# Mutating a nanobody against a bacterial CBS domain-containing protein

Target, a CBS domain-containing protein from bacteria: MRTAKDIMTSPAITIGPDADITEAAKILLDRDINGLPVVDDSGRVVGIICQSDLVRMQKSLPIPSLFTLLDGFVPLSTTALLETEVKRIAASKVADAMTRKVEFISPDTGVDIIATLMVDKQFHTLPVVDQGRLVGVVGKRDILRTLLPR

Starting nanobody, numbered sequentially rather than by an antibody scheme: QVQLVESGGGLVQAGGSLRLSCAVSGRILSSSVMGWFRQAPGKEREFVATIRWGGSSTLYADSVKGRFTISRDTAKNMVFLQMNSLKIEDTALYYCAVRPYLLYPPRLTPDAYDYWGQGTQVTVSS

Structure prediction before any mutation:
């Protein structure tokens, strides 16, 4: 039975809690990943920020997604109120948007359990933690690779 | 797009000191990791020191701990390497490098870095 350490992506791409959320969004898009472990200066996981967290922030905007803002395609006819909301979201920190109650798995967690967690709890990204420290991440692509012939 | 220009290399006697500078053009994200690497003739490029742009955490190769200090000046977009108590074995071409995101566990190998300068030569004579 394959376990998390056999399939995980390591080292994991991470982000600090004081980074701007536009930086998180850029990394998520550029690296084609669904979630980022948020790691403090001591190496502890303090949260996770996923595409869904960024979409949730978008609900306060009357026009295009936060991802459109990252590309710089905000219409010139944007109202002053919309411009204020866009600037507020762009200046928000990762700590303001991240999920703080993070579900962790261990390096020894079986792939069948990981798949069950992802389906049943709708997790897209699971941090792999060993002795309180991040050692990798498992995403849906890591699970899909287990279906490929060796 | 990030461009890096190193300076401050030169010839120095063993036991002496040099300060290397790396001027960084372009926007540096807080999640970036700045690093110094070196390559002696006939050897592979090796890690010397790293510093997080958005924080103060540093890492050093064992061979340079206590002698070298990495620092950065965010206002000037610069990274520095203060090299004290230089040894003949420190002779190398020194490179500044940037990774515009954090990796955990940290990866210190050259393949983990996206942008590189041209290098500055440090030569330590007896």
């Amino acid at each position: 039975m394959r376990t998390a350490k056999d399939i995980m992506t390591s080292p994991a791409i991470t982000i600090g809690p004081d980074a701007d959320i536009t930086e998180a969004a850029k990394i998520l898009l550029d690296r084609d990943i669904n979630g980022l472990p948020v790691v403090d200066d001591s190496g502890r996981v303090v949260g996770i920020i996923c595409q869904s967290d960024l979409v949730r922030m978008q609900k306060s905007l009357p026009i295009p997604s936060l991802f459109t803002l990252l590309d710089g395609f905000v219409p010139l006819s944007t109202t002053a109120l919309l411009e204020t909301e866009v600037k507020r979201i762009a200046a928000s920190k990762v700590a303001d948007a991240m999920t703080r109650k993070v579900e962790f798995i261990s390096p020894d967690t079986g792939v069948d359990i990981i798949a069950t967690l992802m389906v049943d709890k709708q997790f897209h990204t699971l941090p792999v933690v060993d002795q309180g420290r991040l050692v990798g991440v498992v995403g849906k692509r890591d699970i899909l690779r287990t279906l490929l012939p060796r | 797009q990030v461009q890096l220009v190193e300076s401050g290399g030169g010839l120095v006697q063993a036991g002496g000191s040099l300060r290397l500078s790396c001027a960084v053009s372009g926007r540096i994200l807080s999640s970036s990791v700045m690093g110094w690497f070196r390559q002696a003739p006939g050897k592979e490029r090796e890690f010397v020191a790293t510093i997080r742009w958005g924080g103060s955490s540093t890492l050093y190769a064992d061979s340079v701990k206590g002698r070298f200090t990495i620092s950065r000046d965010t206002a000037k977009n610069m990274v520095f390497l203060q090299m004290n108590s230089l040894k003949i074995e420190d002779t190398a071409l020194y490179y500044c490098a940037v990774r515009p995101y954090l990796l955990y566990p940290p990866r210190l190998t050259p393949d983990a870095y996206d942008y590189w300068g041209q290098g500055t030569q440090v030569t330590v004579s007896s």

All structures and outcomes below are computed predictions, plausible but never checked by measurement.

Round 1. How should the nanobody with S30K and R107K rank against the starting design in binding the target? Prediction: Above it. In CDR1, S30 hydrogen bonds to target E23; K30 does so through its backbone, and brings its positive charge near target K93. In CDR3, K107 rests against target P11 as the arginine did. These contacts do not explain the gain, since neighbouring like charges usually repel. This variant becomes the current lead.

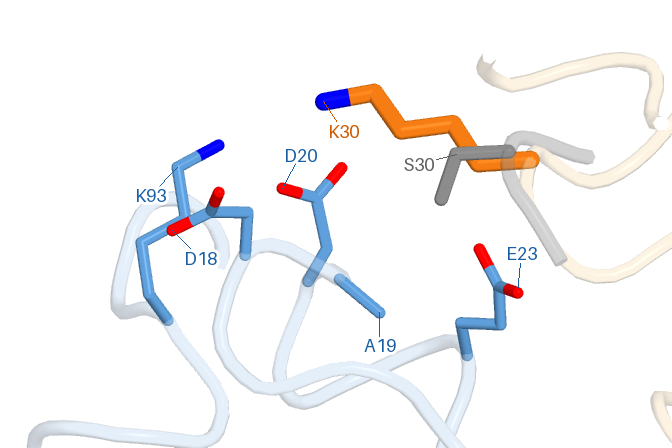
S30K near target E23 and K93, with the old side chain gray, the new one orange and target residues blue. Only one of the repeated predictions is pictured each time, with dashes for its possible hydrogen bonds; the discussion ignores those that don't recur across predictions.

Round 2. Would swapping the current lead for the L29F and Y101F variant improve binding? Prediction: No, it is a lateral move. F29 in CDR1 lies against target E23 and K26, like the leucine. F101 in CDR3 still meets target I13, I27 and R31, but loses the tyrosine's hydrogen bond to that arginine. The ring may therefore matter more than its hydroxyl, although the two mutations could offset each other. Neither is kept.

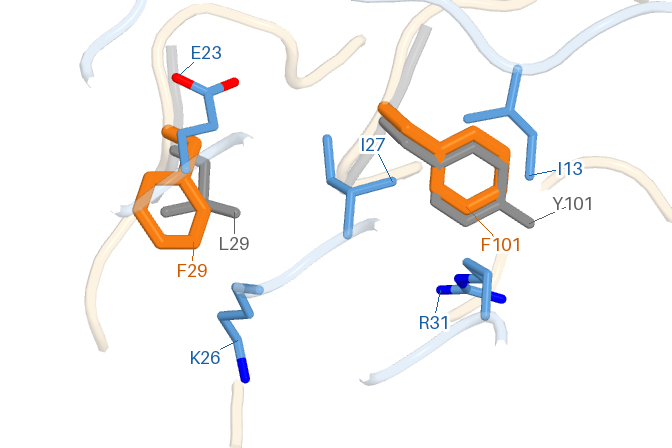
Y101F and L29F with target I13, E23, K26, I27 and R31.

Round 3. Briefly, what do L29H and K107D do to binding? Prediction: They impair it severely. In the current lead, L29 touches target E23 and K26, and K107 touches target P11, but the variant cannot be placed reliably on the target. A more polar residue at 29 or a short acid at 107 might give up useful nonpolar contact. Both are discarded.

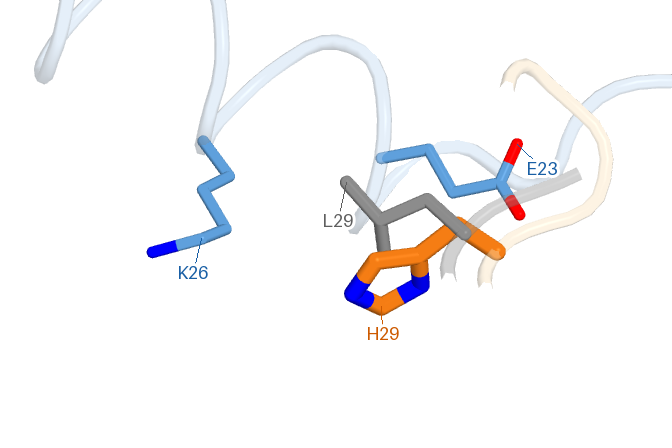
L29H beside target E23 and K26.

Round 4. Does binding survive P105L and D114Y intact? Prediction: No, it weakens greatly. Of these two CDR3 residues, P105 sits against target P11 and V135, while D114 only grazes target R31. No dependable complex emerges after the mutations. Proline restricts the backbone, so its loss may loosen the loop, though the added tyrosine could also be responsible. The current lead stays.

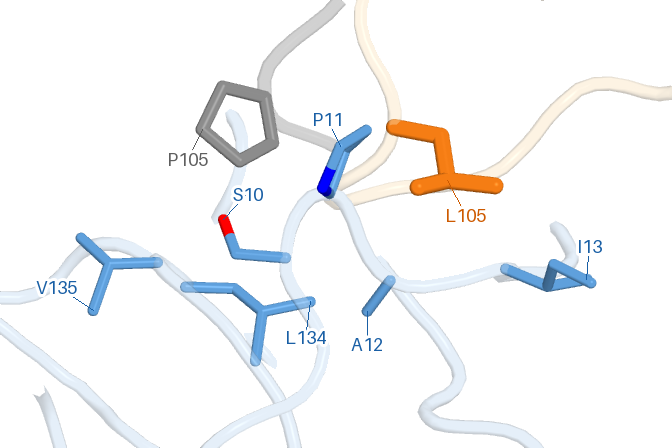
P105L laid onto the earlier design's pose, near target P11, L134 and V135.

Round 5. For binding, is the S31F and L102M variant an improvement or a regression from the current lead? Prediction: A large regression. S31 in CDR1 hydrogen bonds to target E23 through both backbone and side chain. L102 in CDR3 pairs its backbone with target T14 and leans on target I15. The variant's placement is uncertain. Phenylalanine removes a hydroxyl and adds bulk, methionine is more flexible than leucine, and either might spoil the fit. Neither carries forward.

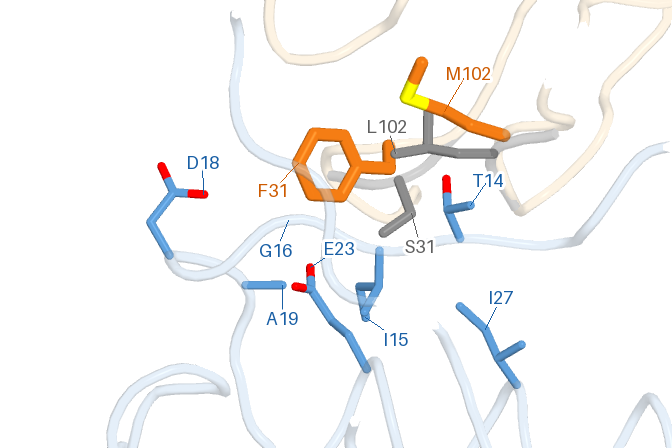
S31F and L102M among target T14, I15, G16 and E23.

Round 6. Are K30S, R52K and G55W together neutral as far as binding goes? Prediction: No, they are beneficial. Restoring S30 recovers a side-chain hydrogen bond to target E23 and removes the charge near target K93. In CDR2, K52 keeps the arginine's salt bridge to target D41 and also bonds to that residue's backbone. W55 covers target G16, D40 and D41, where glycine made no lasting contact. Nanobody S57 and Y104 gain hydrogen bonds to target D41, and Y104 now meets target T14. Fuller engagement of this acidic loop plausibly helps, but no mutation is tested alone. All three enter the current lead.

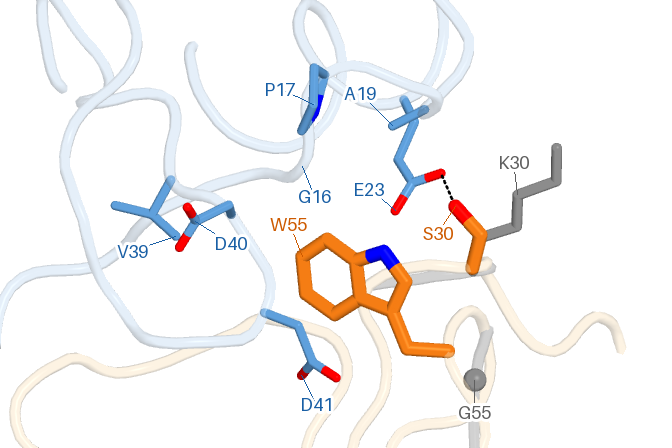
K30S and G55W with target G16, E23, D40 and D41.

Round 7. Where should the L29F and Y104V variant rank against the current lead in binding? Prediction: Far above it. F29 keeps the leucine's contacts with target E23 and K26. V104 in CDR3 retains the backbone pairing with target A12 and the packing against target T14, V39, G43 and L134, losing the tyrosine's bond to target D41. Elsewhere, nanobody S31 gains contact with target I15 and a bond to the backbone of target G16, while nanobody Y101 gains contact with target I27. Compact, strand-favoring valine may let the interface settle closer, though its contribution is not separated from that of F29. Both join the current lead.

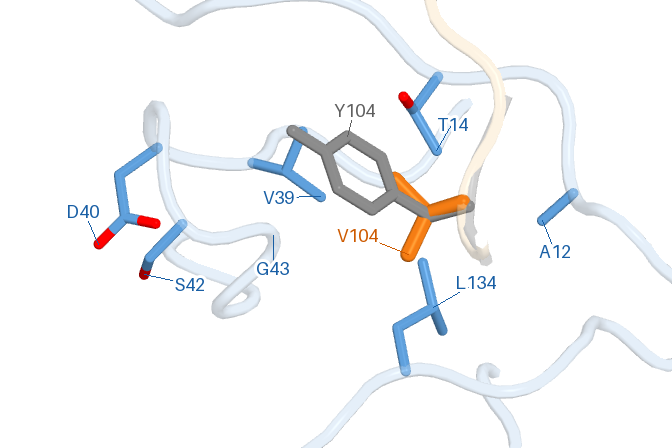
Y104V among target A12, T14, V39, G43 and L134.

Round 8. Would adopting Y101E, L102I and V104R give a better binder? Prediction: No, it is a major setback. In the current lead, Y101 lies across target I13, I27 and R31, while L102 and V104 pair with the target strand at T14 and A12. The variant finds no convincing bound arrangement. Putting two charged side chains onto largely nonpolar surfaces is a likely cause, although I102 may contribute. All three are dropped.

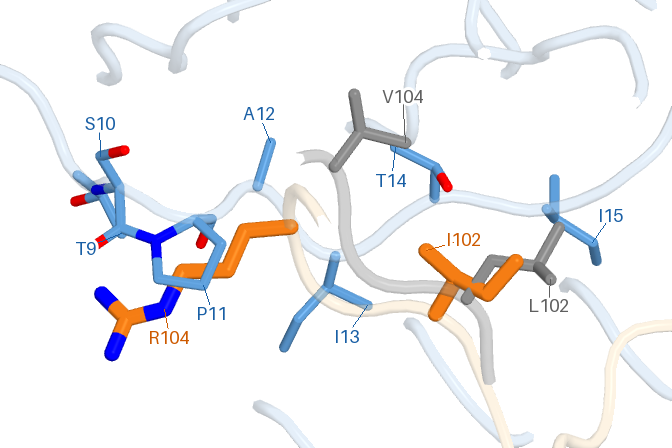
V104R and L102I laid onto the earlier design's pose, along target T9 to I15.

Round 9. In brief, how do F29D and S31Y affect binding? Prediction: They impair it heavily. Both nanobody positions face target E23, F29 by packing and S31 by hydrogen bonding. With no trustworthy placement for the variant, its contacts are unknown. Aspartate could repel the glutamate, and tyrosine may be too large for the serine's space. The current lead is unchanged.

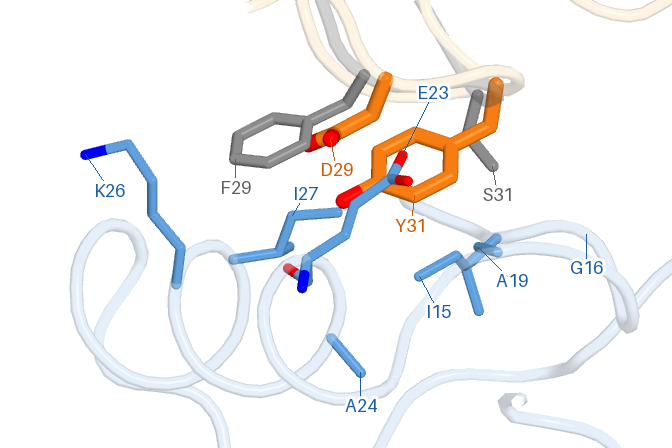
S31Y and F29D laid onto the earlier design's pose, near target I15, E23 and K26.

Round 10. Does binding come through K107Q and Y113F intact? Prediction: Yes, about as it was. Q107 touches target P11 as lysine did, and CDR3 position 113 has no stable contact with either ring. Nanobody V104 loses its contact with target V39 at no evident cost. Since arginine, lysine and glutamine all reach target P11, position 107 seems not to need a positive charge. The mutations are not adopted.

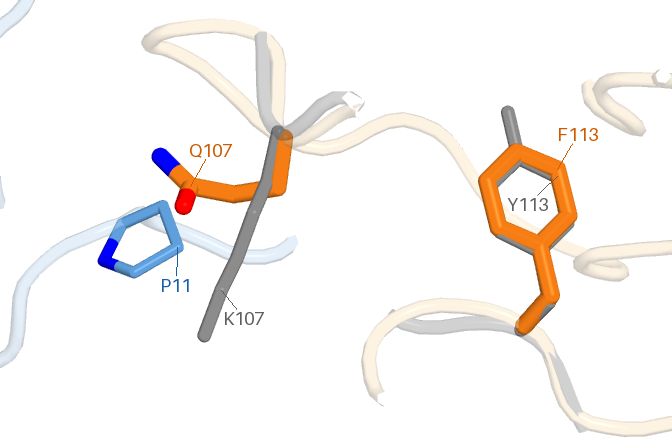
K107Q and Y113F, shown with target P11.

Round 11. In terms of binding, do S30Y, L102V and D114Y make an improvement or a regression? Prediction: A steep regression. In the current lead, S30 bonds to target E23, L102 fits against target T14 and I15, and D114 now forms a salt bridge with target R31. The variant's position is unresolved. Tyrosine at 114 cannot supply that charge, valine has less reach than leucine, and tyrosine at 30 may not reproduce the serine's bond. Any of these could matter, and none is kept.

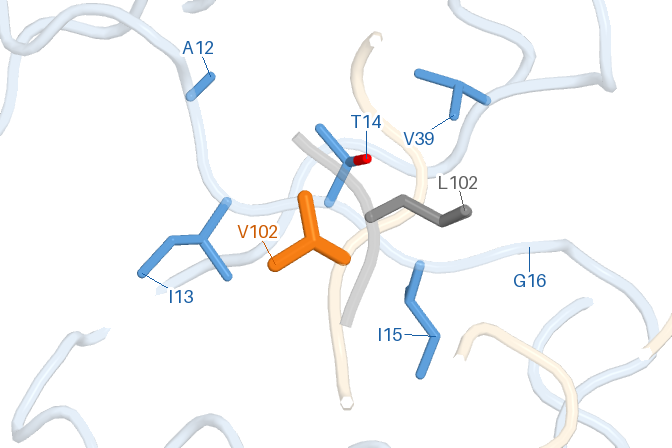
L102V laid onto the earlier design's pose, beside target T14, I15 and V39.

Round 12. Is the pair S32T and D114Q neutral for binding? Prediction: No, it is detrimental. S32 in CDR1 only brushes target E23, and T32 makes no persistent contact. Q114 reduces the salt bridge with target R31 to a glancing touch, although nanobody Y101 gains a hydrogen bond to that arginine. Nanobody S31 also loses target I15 and G16, and K52 loses its bond to the backbone of target D41. The cost may come from the missing charge pair, a shifted CDR1, or both. The current lead stands.

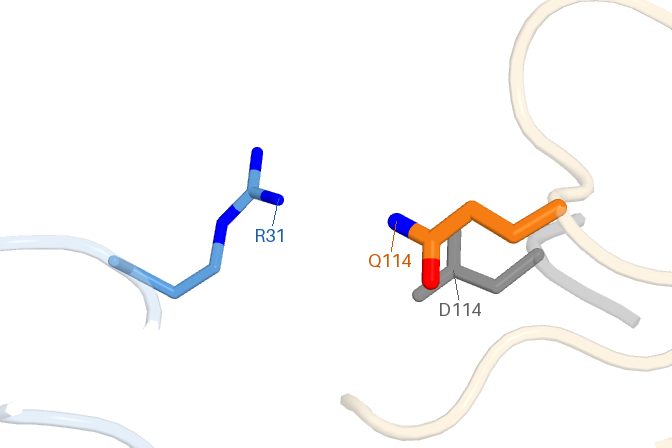
D114Q beside target R31.

Round 13. How does the S30V, W55N and L102R variant rank against the current lead in binding? Prediction: Far below it. The mutations remove the hydroxyl that bonds to target E23, the broad ring over target G16, D40 and D41, and the leucine against target T14 and I15. No reliable binding geometry remains, perhaps because all three CDRs are disturbed at once. The variant is set aside.

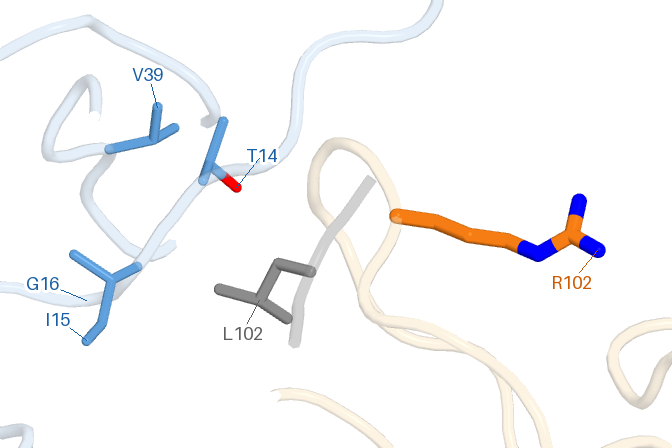
L102R near target T14, I15, G16 and V39.

Round 14. Would trading the current lead for the Y101I and V104I variant improve binding? Prediction: No, it is a setback. I101 still reaches target I13 and R31 but misses target I27. I104 keeps the backbone pairing with target A12 and most of the valine's packing, but loses target G43. Nanobody S31 again lets go of target I15 and G16. Both replacements are hydrophobic, which suggests that shape also matters at one or both sites. Neither is retained.

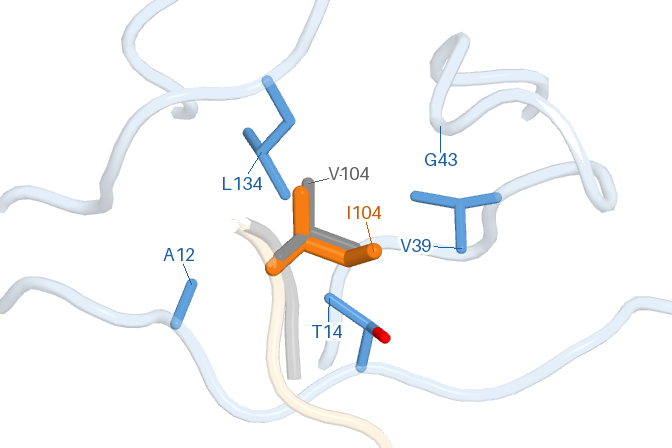
V104I among target A12, T14, V39, G43 and L134.

Round 15. In short, what do S57F and L102I mean for binding? Prediction: They impair it sharply. F57 in CDR2 gives up the serine's hydrogen bond to target D41 and finds no steady partner. I102 preserves the backbone bonds to target T14 but loses the leucine's packing on target T14 and I15, possibly because it branches closer to the backbone. Nanobody S31 loses target I15 and G16, and K52 its bond to the backbone of target D41. Backbone pairing alone thus seems insufficient. Both mutations are dropped.

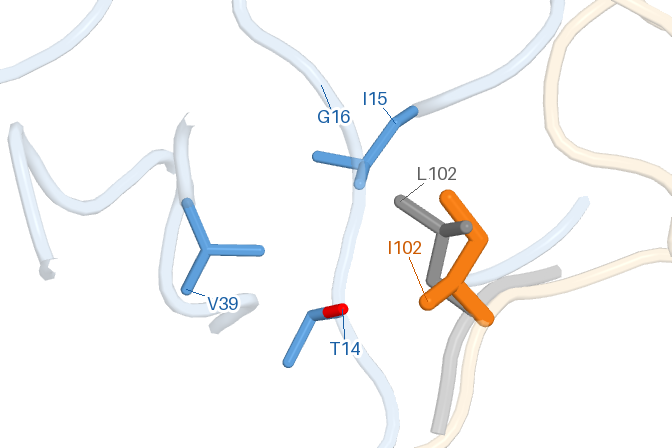
L102I beside target T14, I15, G16 and V39.

Round 16. Is binding preserved with L103I and P105W? Prediction: No, it weakens drastically. In the current lead's CDR3, L103 rests on target P11 and I13, and P105 on target P11 and V135. The variant has no well-defined position on the target. Altered branching at 103, or a large ring replacing the rigid proline, could distort the segment that follows the target strand. The current lead is retained.

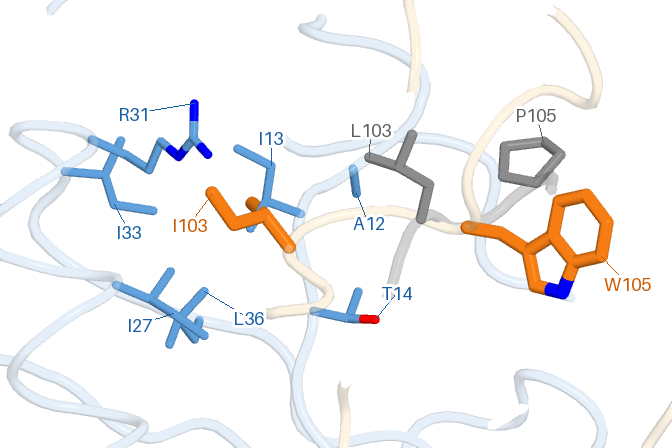
L103I and P105W laid onto the earlier design's pose, with target A12, I13, I27 and R31.

Round 17. Is binding improved or set back by F29K, S30L and S31H? Prediction: It is set back a long way. The original CDR1 residues gather around target E23, with F29 packing against it and both serines donating hydrogen bonds. The modelled complex is too uncertain to show new contacts. Exchanging both small hydroxyl side chains for larger ones probably disrupts this network, and losing the ring may add to the cost. None carries forward.

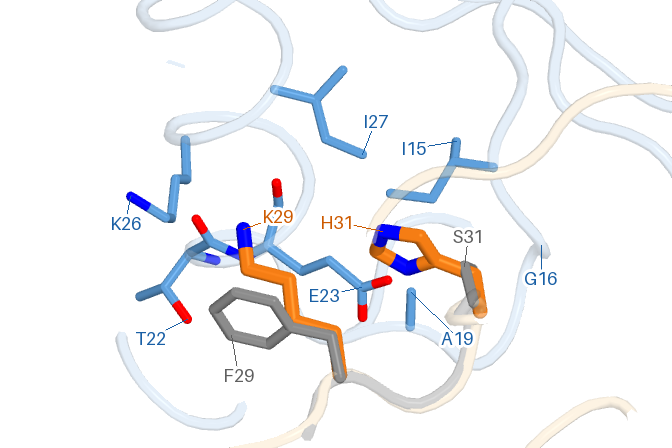
S31H and F29K laid onto the earlier design's pose, near target I15, G16, E23 and K26.

Round 18. As far as binding goes, are L102V and P105K neutral? Prediction: No, they are strongly detrimental. L102 packs against target T14 and I15, and P105 against target P11 and V135, whereas the variant yields no credible placement. Valine may be too short, and lysine brings charge and flexibility to a nonpolar contact. Neither is adopted.

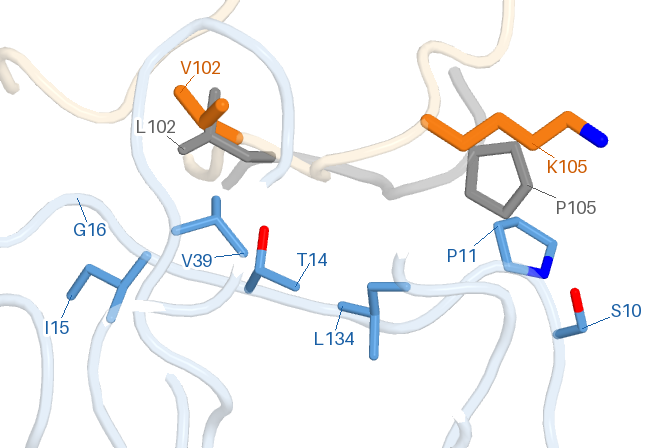
L102V and P105K laid onto the earlier design's pose, with target P11, T14, I15 and L134.

The best design overall comes from round 7. It carries L29F, R52K, G55W, Y104V and R107K, has a confidently modelled interface, and is predicted to bind far better than the starting nanobody.

Final sequence: QVQLVESGGGLVQAGGSLRLSCAVSGRIFSSSVMGWFRQAPGKEREFVATIKWGWSSTLYADSVKGRFTISRDTAKNMVFLQMNSLKIEDTALYYCAVRPYLLVPPKLTPDAYDYWGQGTQVTVSS

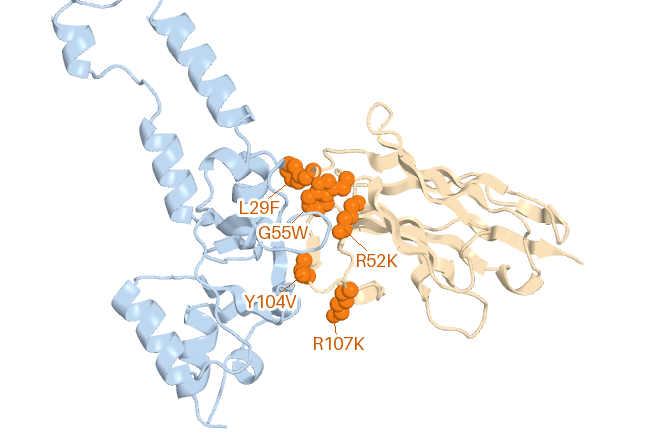
The whole final complex, with the target pale blue, the nanobody pale orange and side chains that differ from the start as orange spheres.

The predictions favor a CDR3 that pairs its backbone with target A12 and T14 and covers the surrounding surface with closely fitting nonpolar side chains. That means an aromatic ring at 101, leucines at 102 and 103, compact valine at 104 and proline at 105. Aspartate at 114 complements target R31, while position 107 tolerates several long polar side chains.

On either side, they favor leucine or phenylalanine at 29 and serines at 30 and 31 around target E23, and lysine at 52, tryptophan at 55 and serine at 57 around target D41.

They argue against charge at 29 or within the nonpolar stretch of CDR3, bulky rings at 31, and replacing L102, P105 or D114. Every variant lacking L102 is predicted to bind far worse, even with a conservative substitute. Because mutations always came in groups, these preferences are inferences from recurring patterns rather than isolated effects.